# Antibody substitutions against a DUF4939 protein

The surface this antibody covers combines helical faces with an extended loop and a second loop rich in polar and aromatic side chains. It belongs to a DUF4939 domain-containing protein from the rust fungus Austropuccinia psidii MF-1. All structures and outcomes here come from a model and, though plausible, have not been checked by experiment.

Target: MGQLAQAVSSRDNSRAPECKNPSMKAPDSFDGTQAHKLRGFIQSCQLIFYNNPETFFSDRKKVLYSTSFLTGRSEKWIEPYLSNISNEDLSYPLNNWKLFETQSFTLFVNPNEVRKAG

Starting antibody Fv: VH: EVQLVESGGGLVQPGGSLRLSCAASGFTLNDDEIHWVRQAPGKGLEWVARIDLENGSTRYADSVKGRFTISADTSKNTAYLQMNSLRAEDTAVYYCSRQSFPNPGGLGVWGQGTLVTVSS VL: DIQMTQSPSSLSASVGDRVTITCRASQDFYGLVAWYQQKPGKAPKLLIYSNRRLQSGVPSRFSGSRSGTDFTLTISSLQPEDFATYYCQQGDEPPTTFGQGTKVEIK

Folding the sequences together gives this model.
């Protein structure tokens, strides 16, 4: 451990950033009309969060980023929540990734589940 | 009512130092990002540095790394840019700005700027 | 680093014209873009954040869009107060970068 740490520490840390990884692509937009694309959209967002934890350190940042790629029907769903963006309640979908994810699947893959839960 | 006010600009010789202040009023510096952006005379905007007040993380443009330090003193509601080893190409108007709720991803509040001139 | 290349660098237009300004990212990236207006002797003013979201108090004639690595600011009907310099900014991947600016002048 110490020899490995010394070998690593002897390298110029200022040069490590020069071997930068390429930036990840943005997610494709999701318009809410093709249910089969929702999982891929969510997974693309999650991969971006996983690879950029310094940017996506809170659920609010994750959700607000993802909503930037919602269009059409899905944008109409999220618009009322964005109009009350100052709501800081952890049970509010903009502040809770799991709620955002769960509601999106309910609305665009299984709409009858919303009616059963309500 | 929400304001940022820069101060501390002036004339300085190459190799000199200055500390810029960015005083906030109408809100508390506690969990947003504060950015410094500069504009050389007749030129475009150039991002300089940011501090994330929630977690203390700092980032710098390559042109200023090792010479400039961004910091904040929440008890004084003020952010700072310490500028050392100044060069002629650092001559610019320096703006502080805030990424503020509800505008994630954008700099919604800007100060009026303070002029820094680096000249012999 | 992600470079943002604005086009055109300047344009002349008349009141009522539709104006389009484009920023192109140097490569695909996950980030979002903001747009700013700046008048001489003044600080920049945020117009659009998160690619297409309108800042509070900004007229609806301003709009933003994204297509791949191309980001667009549109002014649907230019007004006298819109003669200014416009900048794009990507803010999600440090270092944050601005486009070089587009000056919109009266014809």
């Amino acid at each position: 451990m110490g020899q490995l740490a010394q070998a690593v520490s002897s390298r110029d840390n200022s040069r490590a950033p020069e071997c930068k990884n390429p930036s990840m692509k943005a997610p494709d937009s999701f318009d809410g009309t093709q249910a089969h694309k929702l999982r891929g959209f969510i997974q693309s967002c999650q991969l971006i969060f996983y690879n950029n934890p310094e940017t996506f350190f809170s659920d609010r940042k994750k959700v607000l980023y993802s909503t930037s790629f919602l269009t059409g029907r899905s944008e109409k769903w999220i618009e009322p929540y964005l109009s009350n963006i100052s709501n800081e309640d952890l049970s509010y979908p903009l502040n809770n990734w799991k709620l955002f994810e769960t509601q999106s699947f309910t609305l665009f893959v299984n709409p009858n589940e919303v009616r059963k839960a309500g | 009512e929400v304001q940022l006010v820069e101060s501390g600009g002036g004339l300085v010789q190459p190799g000199g130092s200055l500390r810029l202040s960015c005083a906030a009023s109408g809100f508390t510096l506690n969990d947003d990002e504060i950015h410094w952006v500069r504009q050389a005379p007749g030129k475009g905007l150039e991002w300089v540095a940011r501090i994330d007040l929630e977690n203390g993380s700092t980032r710098y443009a390559d042109s200023v790394k090792g010479r400039f330090t961004i910091s904040a003193d929440t008890s004084k509601n003020t952010a700072y840019l310490q500028m050392n080893s100044l060069r002629a190409e650092d001559t610019a108007v320096y703006y502080c700005s805030r990424q503020s709720f509800p505008n994630p991803g954008g700099l919604g509040v800007w100060g009026q700027g303070t002029l820094v001139t680096v000249s012999s | 680093d992600i470079q943002m290349t604005q086009s055109p660098s300047s344009l002349s237009a008349s009141v009522g014209d539709r104006v389009t300004i484009t920023c192109r990212a140097s490569q695909d990236f996950y980030g979002l873009v903001a747009w700013y207006q700046q008048k001489p002797g003044k600080a920049p003013k945020l117009l659009i954040y998160s690619n297409r979201r309108l800042q509070s108090g900004v007229p609806s004639r301003f709009s933003g869009s994204r297509s791949g690595t191309d980001f667009t600011l549109t002014i649907s009907s230019l007004q006298p107060e819109d003669f200014a310099t416009y900048y794009c900014q990507q803010g999600d991947e440090p270092p944050t970068t601005f486009g070089q600016g587009t000056k919109v002048e009266i014809k």

Binder residues are marked HC (heavy chain) or LC (light chain) and numbered sequentially along each chain; unmarked residues belong to the target. Each trial is made from, and compared with, the working design, meaning the best so far.

## Trial 1: LC Phe29Ile/Arg53Leu

What happens with aliphatic side chains in CDR-L1 and CDR-L2?

Prediction: The variant ranks far lower, with no reliable pose. LC Phe29 originally makes a backbone hydrogen bond with Ala26, while LC Arg53 hydrogen-bonds to Thr67 and rests against Leu82. Leucine's side chain cannot form hydrogen bonds, though either substitution could be responsible.

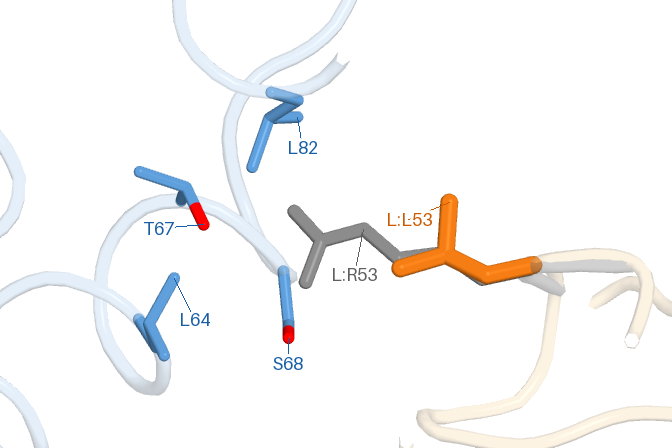
LC Arg53Leu, overlaid on the earlier pose near Thr67 and Leu82, with the old side chain gray, the new orange and target residues blue. Each close-up shows one of several predicted models, with close polar atoms joined by dashes; the discussion ignores those that don't recur across predictions.

## Trial 2: HC Phe101Leu, LC Tyr30Asp

How do smaller replacements for these rings fare?

Prediction: Binding is much less likely, and the model finds no dependable pose. HC Phe101 lies against Arg60, Ile85 and Ser86. LC Tyr30 nestles among Ile48, Asn52, Phe56 and Tyr65, a largely nonpolar setting where aspartate's charge may be costly.

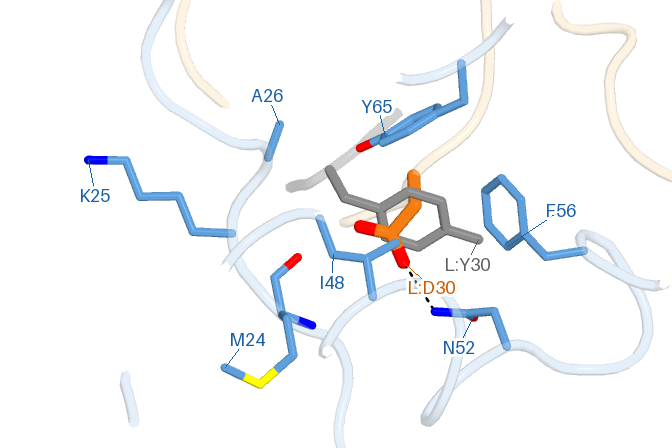
LC Tyr30Asp beside Ile48, Phe56 and Tyr65.

## Trial 3: LC Asp28Leu/Asp92His

What follows from replacing these acids?

Prediction: The pair ranks far lower and leaves the pose uncertain. LC Asp28 sits against Lys25, whereas LC Asp92 only grazes Thr55 and Tyr65. Losing negative charge beside the lysine is one possible cause.

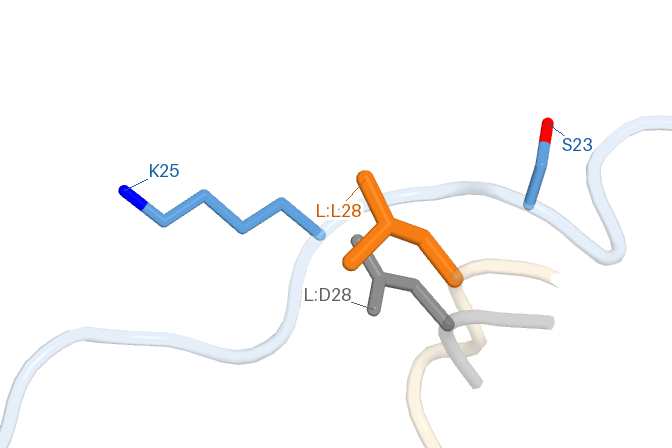
LC Asp28Leu near Ser23 and Lys25.

## Trial 4: HC Ser57Ala, LC Arg53Glu

How does the model treat a hydroxyl removal with a charge reversal?

Prediction: It considers binding far less likely and cannot place the antibody confidently. Alanine cannot keep HC Ser57's hydrogen bond to target Glu54, and glutamate cannot donate one to Thr67's backbone as LC Arg53 does.

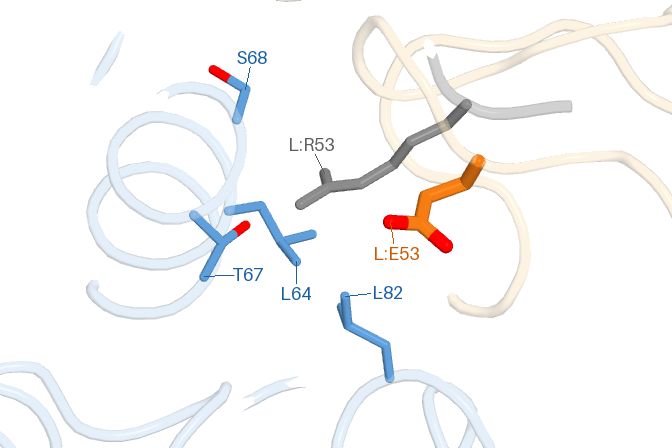
LC Arg53Glu near Thr67, Ser68 and Leu82.

## Trial 5: HC Phe101Leu, LC Tyr30Ser/Asp92Leu

What do these leucines and a serine do together?

Prediction: The variant ranks higher and becomes the working design. LC Ser30 keeps the backbone bonds to Met24 and Tyr65 and still touches Ile48. LC Leu92 packs against Thr55, Phe56 and Tyr65, plausibly covering surface the tyrosine vacates. HC Leu101 retains only Arg60, and HC Asp52 gains a salt bridge to Lys61. No single substitution can be credited.

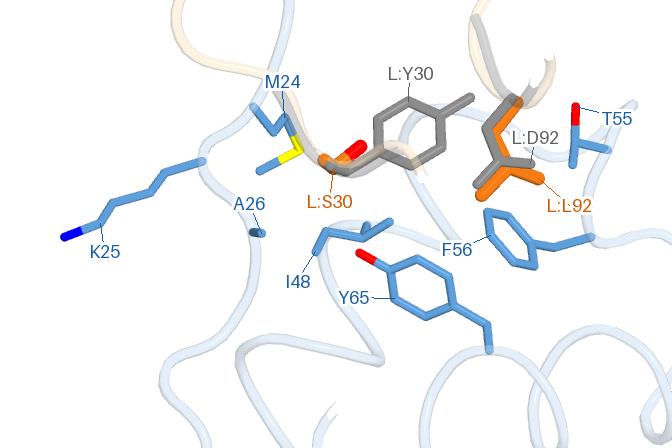
LC Tyr30Ser/Asp92Leu among Met24, Ile48, Thr55, Phe56 and Tyr65.

## Trial 6: HC Leu101Ser, LC Arg53Lys

What if leucine turns polar and lysine stands in for arginine?

Prediction: The ranking drops sharply, and no trustworthy pose emerges. Serine offers less surface than HC Leu101 presents to Arg60. LC Arg53 here engages Thr67's backbone and Glu75; lysine keeps the charge but lacks arginine's broad hydrogen-bonding head.

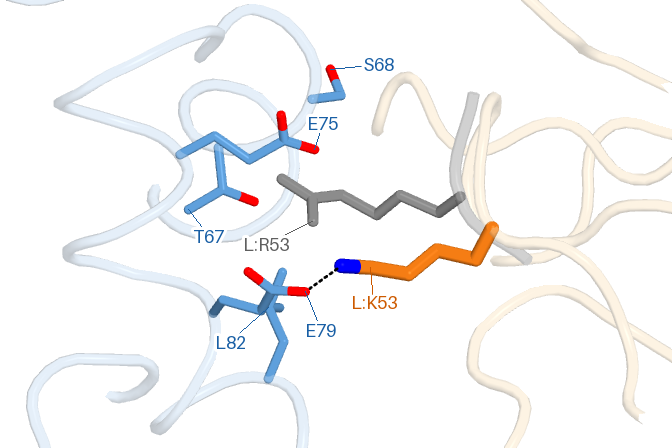
LC Arg53Lys near Thr67 and Glu75.

## Trial 7: LC Glu93Leu/Thr96Ser

How does CDR-L3 respond to losing an acid and a methyl group?

Prediction: This variant is more likely to bind, by the model, and is carried forward. LC Glu93 merely brushes Ser23, but leucine settles against Asn52 and Thr55 as the pose shifts. LC Ser30 gains a hydrogen bond to Met24's backbone, while some Ser68 contacts disappear. LC position 96 has no steady contact before or after, so the new packing is the likelier explanation.

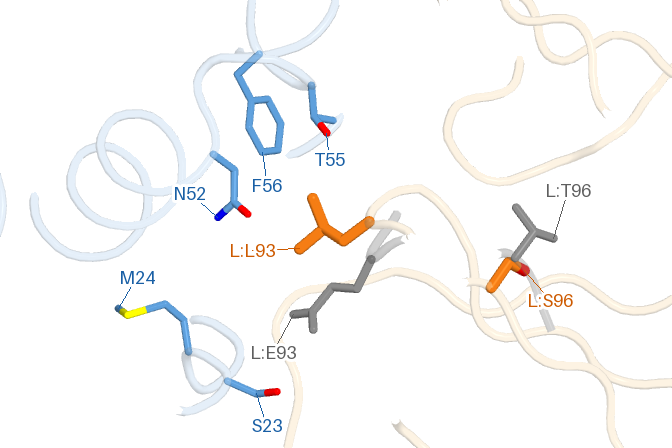
LC Glu93Leu/Thr96Ser with Ser23, Asn52 and Thr55.

## Trial 8: HC Arg59Gly, LC Arg52Gln

What is the effect of exchanging these arginines for neutral residues?

Prediction: The design ranks lower. Target Glu54 loses its salt bridges to HC Arg59 and HC Arg50. LC Gln52 keeps a hydrogen bond to Ser68's backbone but gives up Leu70 and the Glu75 salt bridge. Charge pairing probably matters at one or both sites.

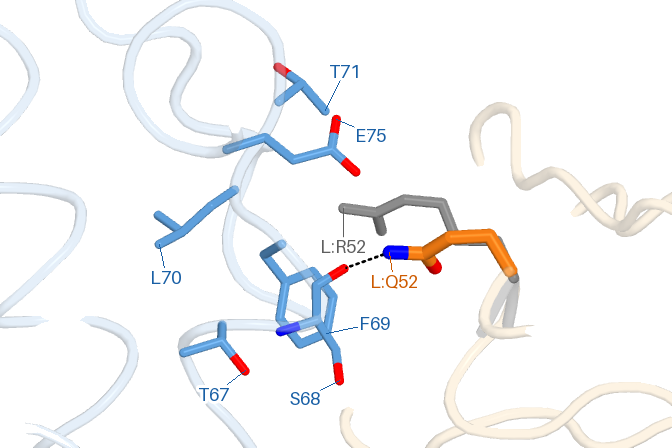
LC Arg52Gln near Ser68, Leu70 and Glu75.

## Trial 9: HC Asp52Asn/Glu54Tyr, LC Leu32Phe

What comes of an amide and added aromatic rings?

Prediction: Binding becomes less likely. HC Asn52 gains contacts with Phe57 and target Glu54's backbone, HC Tyr54 stays against Phe57, and LC Phe32 adds Ser68 to its Tyr65 and Phe69 contacts. Yet HC Asn55 leaves Phe57 and LC Leu92 leaves Phe56, so the new contacts may come at their neighbours' expense.

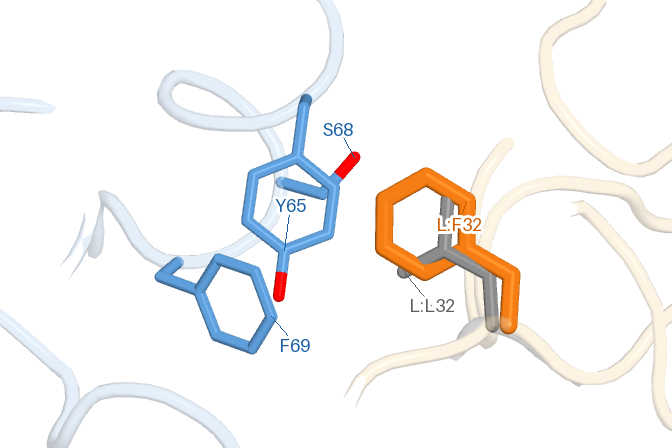
LC Leu32Phe beside Tyr65, Ser68 and Phe69.

## Trial 10: HC Ser57Arg, LC Ser30Gly

What happens when one serine grows and another shrinks?

Prediction: The result ranks far lower. HC Arg57 scarcely reaches target Glu54, to which serine was hydrogen-bonded. LC Gly30 keeps its backbone bonds but loses Ile48 packing and the hydroxyl's bonds to the Met24 and Lys25 backbone. LC Phe29's bond with Ala26 also goes, suggesting a looser hold on that loop.

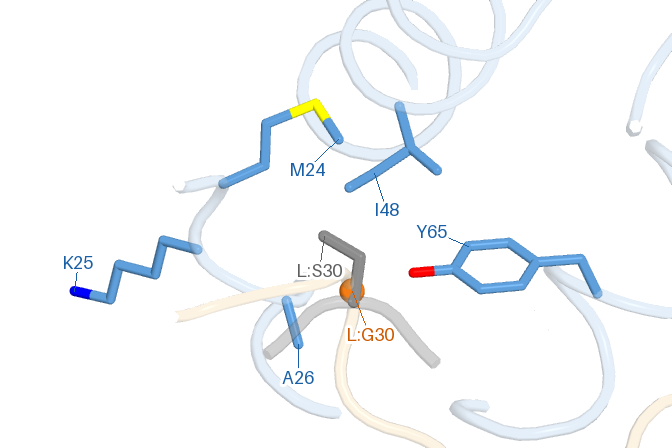
LC Ser30Gly near Met24, Lys25, Ala26 and Ile48.

## Trial 11: LC Gln27Thr/Arg53Tyr

How do hydroxyl-bearing residues fare at these positions?

Prediction: The model rates binding much less likely and settles on no clear pose. LC Gln27 hardly meets Ser23, so suspicion falls on LC Arg53, whose hydrogen bonds to Thr67 a rigid ring may not reproduce.

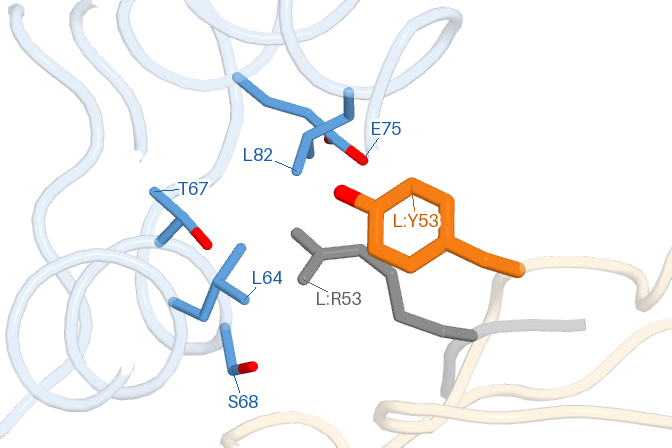
LC Arg53Tyr near Thr67, Ser68 and Glu75.

## Trial 12: HC Leu101Glu, LC Arg53Val

What does an acid in CDR-H3 do alongside a valine in CDR-L2?

Prediction: Together they rank far lower, without a credible pose. Glutamate might seem suited to Arg60 and Lys61, but HC Leu101 meets them through packing, presumably on their hydrocarbon stems. Valine also cannot supply LC Arg53's bonds to Thr67, so the cause is ambiguous.

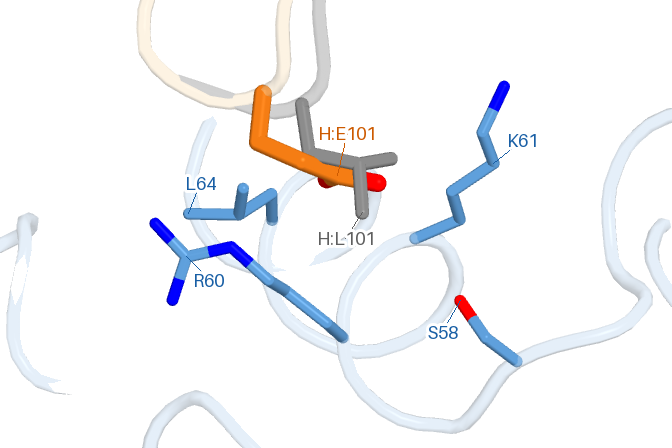
HC Leu101Glu beside Arg60 and Lys61.

## Trial 13: HC Leu101Tyr, LC Leu93Gly

What follows when these leucines become tyrosine and glycine?

Prediction: Binding is far less likely, by the model. HC Tyr101 keeps Arg60 but trades Lys61 for Glu88. LC Gly93 loses Asn52 and only skims Thr55. The pose shifts and LC Phe29's bond with Ala26 breaks, possibly because the light chain has less support.

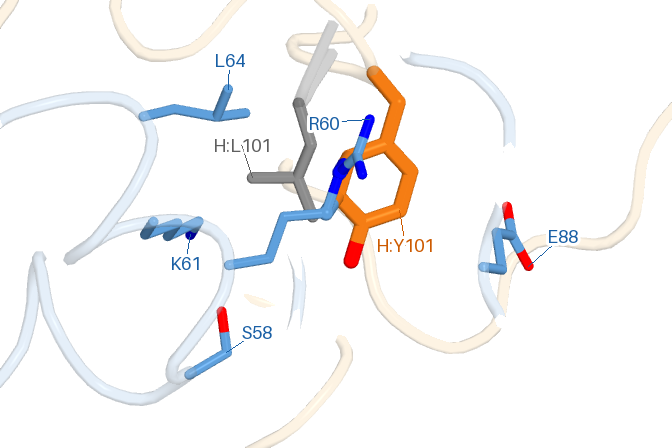
HC Leu101Tyr near Arg60, Lys61 and Glu88.

## Trial 14: HC Glu54Tyr, LC Phe29Ile

How does adding one ring while removing another turn out?

Prediction: The variant ranks far lower. HC Tyr54 still lies against Phe57, and LC Ile29 retains the backbone bond with Ala26. The contacts do not explain the drop.

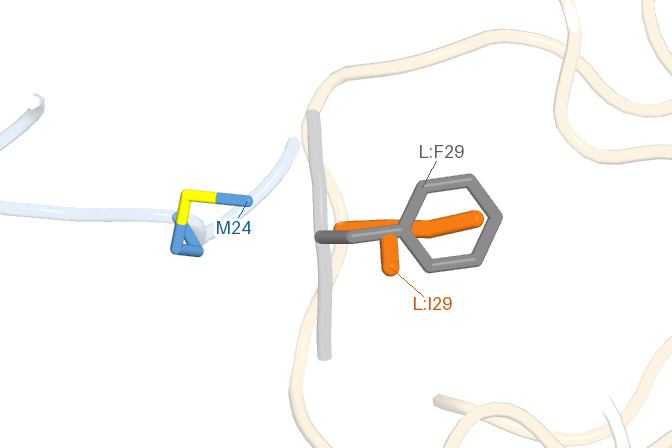
LC Phe29Ile with Met24.

## Trial 15: HC Arg50Asn/Glu54Trp/Pro102Phe

What do an amide and larger rings bring to the heavy chain?

Prediction: They make binding less likely. HC Phe102 adds Arg60 and Ser86 to proline's Ile85 contact, and HC Trp54 remains on Phe57. HC Asn50, however, loses the salt bridge to target Glu54, which may outweigh the extra packing.

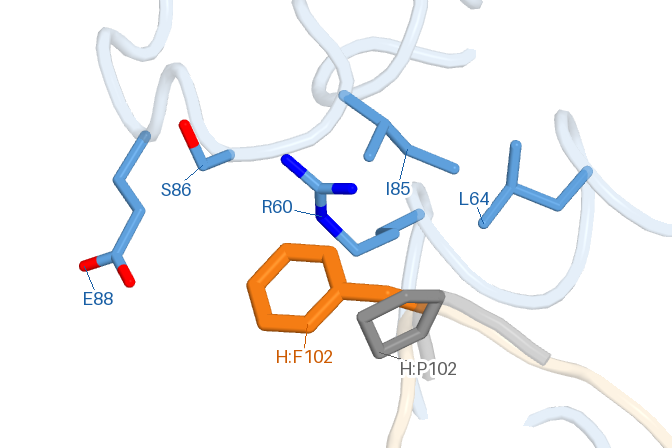
HC Pro102Phe near Arg60, Ile85 and Ser86.

## Trial 16: LC Ser30Val/Leu32Gln

What if polar and nonpolar character trade places in CDR-L1?

Prediction: The ranking falls steeply. LC Gln32 adds hydrogen bonds to Ser68 and Tyr65's backbone, but LC Val30 loses serine's contacts with Met24, Lys25, Ile48 and Tyr65. The pose shifts, and LC Asp28 replaces LC Phe29 as Ala26's partner. Valine's branching may disturb the backbone pairing.

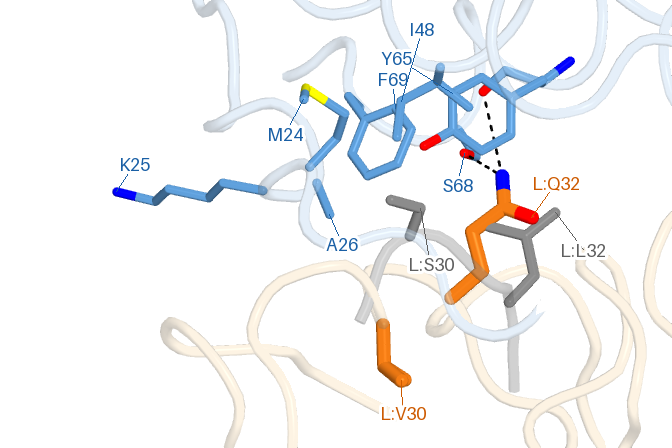
LC Ser30Val/Leu32Gln among Met24, Ala26, Tyr65 and Ser68.

## Trial 17: HC Leu101Ile/Pro102Val

How do beta-branched residues fare in CDR-H3?

Prediction: The design ranks higher and becomes the working design. HC Ile101 keeps Arg60 and Lys61, and HC Val102 keeps Ile85. LC Leu93 takes over Phe56 from LC Leu92, while HC Glu33's salt bridge to Lys61 and LC Arg52's bond to Ser68 disappear. A subtly better fit is possible, but the contacts show no clear cause.

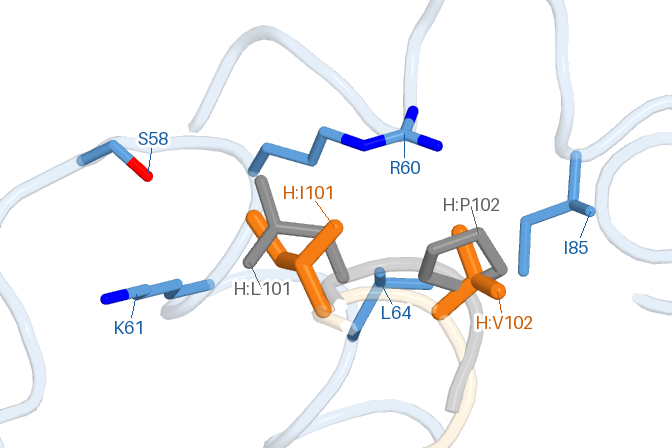
HC Leu101Ile/Pro102Val near Arg60, Lys61 and Ile85.

## What this target wants from a binder

The best design carries HC Phe101Ile/Pro102Val and LC Tyr30Ser/Asp92Leu/Glu93Leu/Thr96Ser. It ranks far higher than the start, with a confidently predicted interface.

Final design: VH: EVQLVESGGGLVQPGGSLRLSCAASGFTLNDDEIHWVRQAPGKGLEWVARIDLENGSTRYADSVKGRFTISADTSKNTAYLQMNSLRAEDTAVYYCSRQSIVNPGGLGVWGQGTLVTVSS VL: DIQMTQSPSSLSASVGDRVTITCRASQDFSGLVAWYQQKPGKAPKLLIYSNRRLQSGVPSRFSGSRSGTDFTLTISSLQPEDFATYYCQQGLLPPSTFGQGTKVEIK

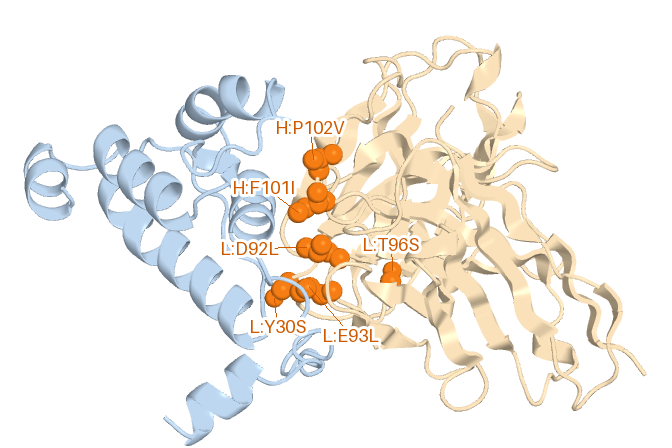
The final complex, with the target pale blue, the binder pale orange and side chains that differ from the start as orange spheres.

The predictions favor backbone pairing of LC Phe29 and LC Ser30 with Ala26 and Met24, supported by leucines at LC 32, 92 and 93 over Tyr65, Phe69, Thr55 and Phe56. They also favor medium-sized aliphatic residues at HC 101 and 102, against Arg60, Lys61 and Ile85.

Around this packing, the model prefers arginines at HC 50 and 59 for target Glu54, at LC 52 for Glu75, and at LC 53 for hydrogen bonds to Thr67. Aspartates remain at HC 52 and LC 28, facing Lys61 and Lys25.

Since every trial combines substitutions, individual effects are inferred. With that caution, the predictions argue against replacing LC Arg53, as every variant doing so loses a reliable pose. They also disfavor isoleucine at LC 29; aspartate, glycine or valine at LC 30; serine, glutamate or tyrosine at HC 101; and large rings at HC 54.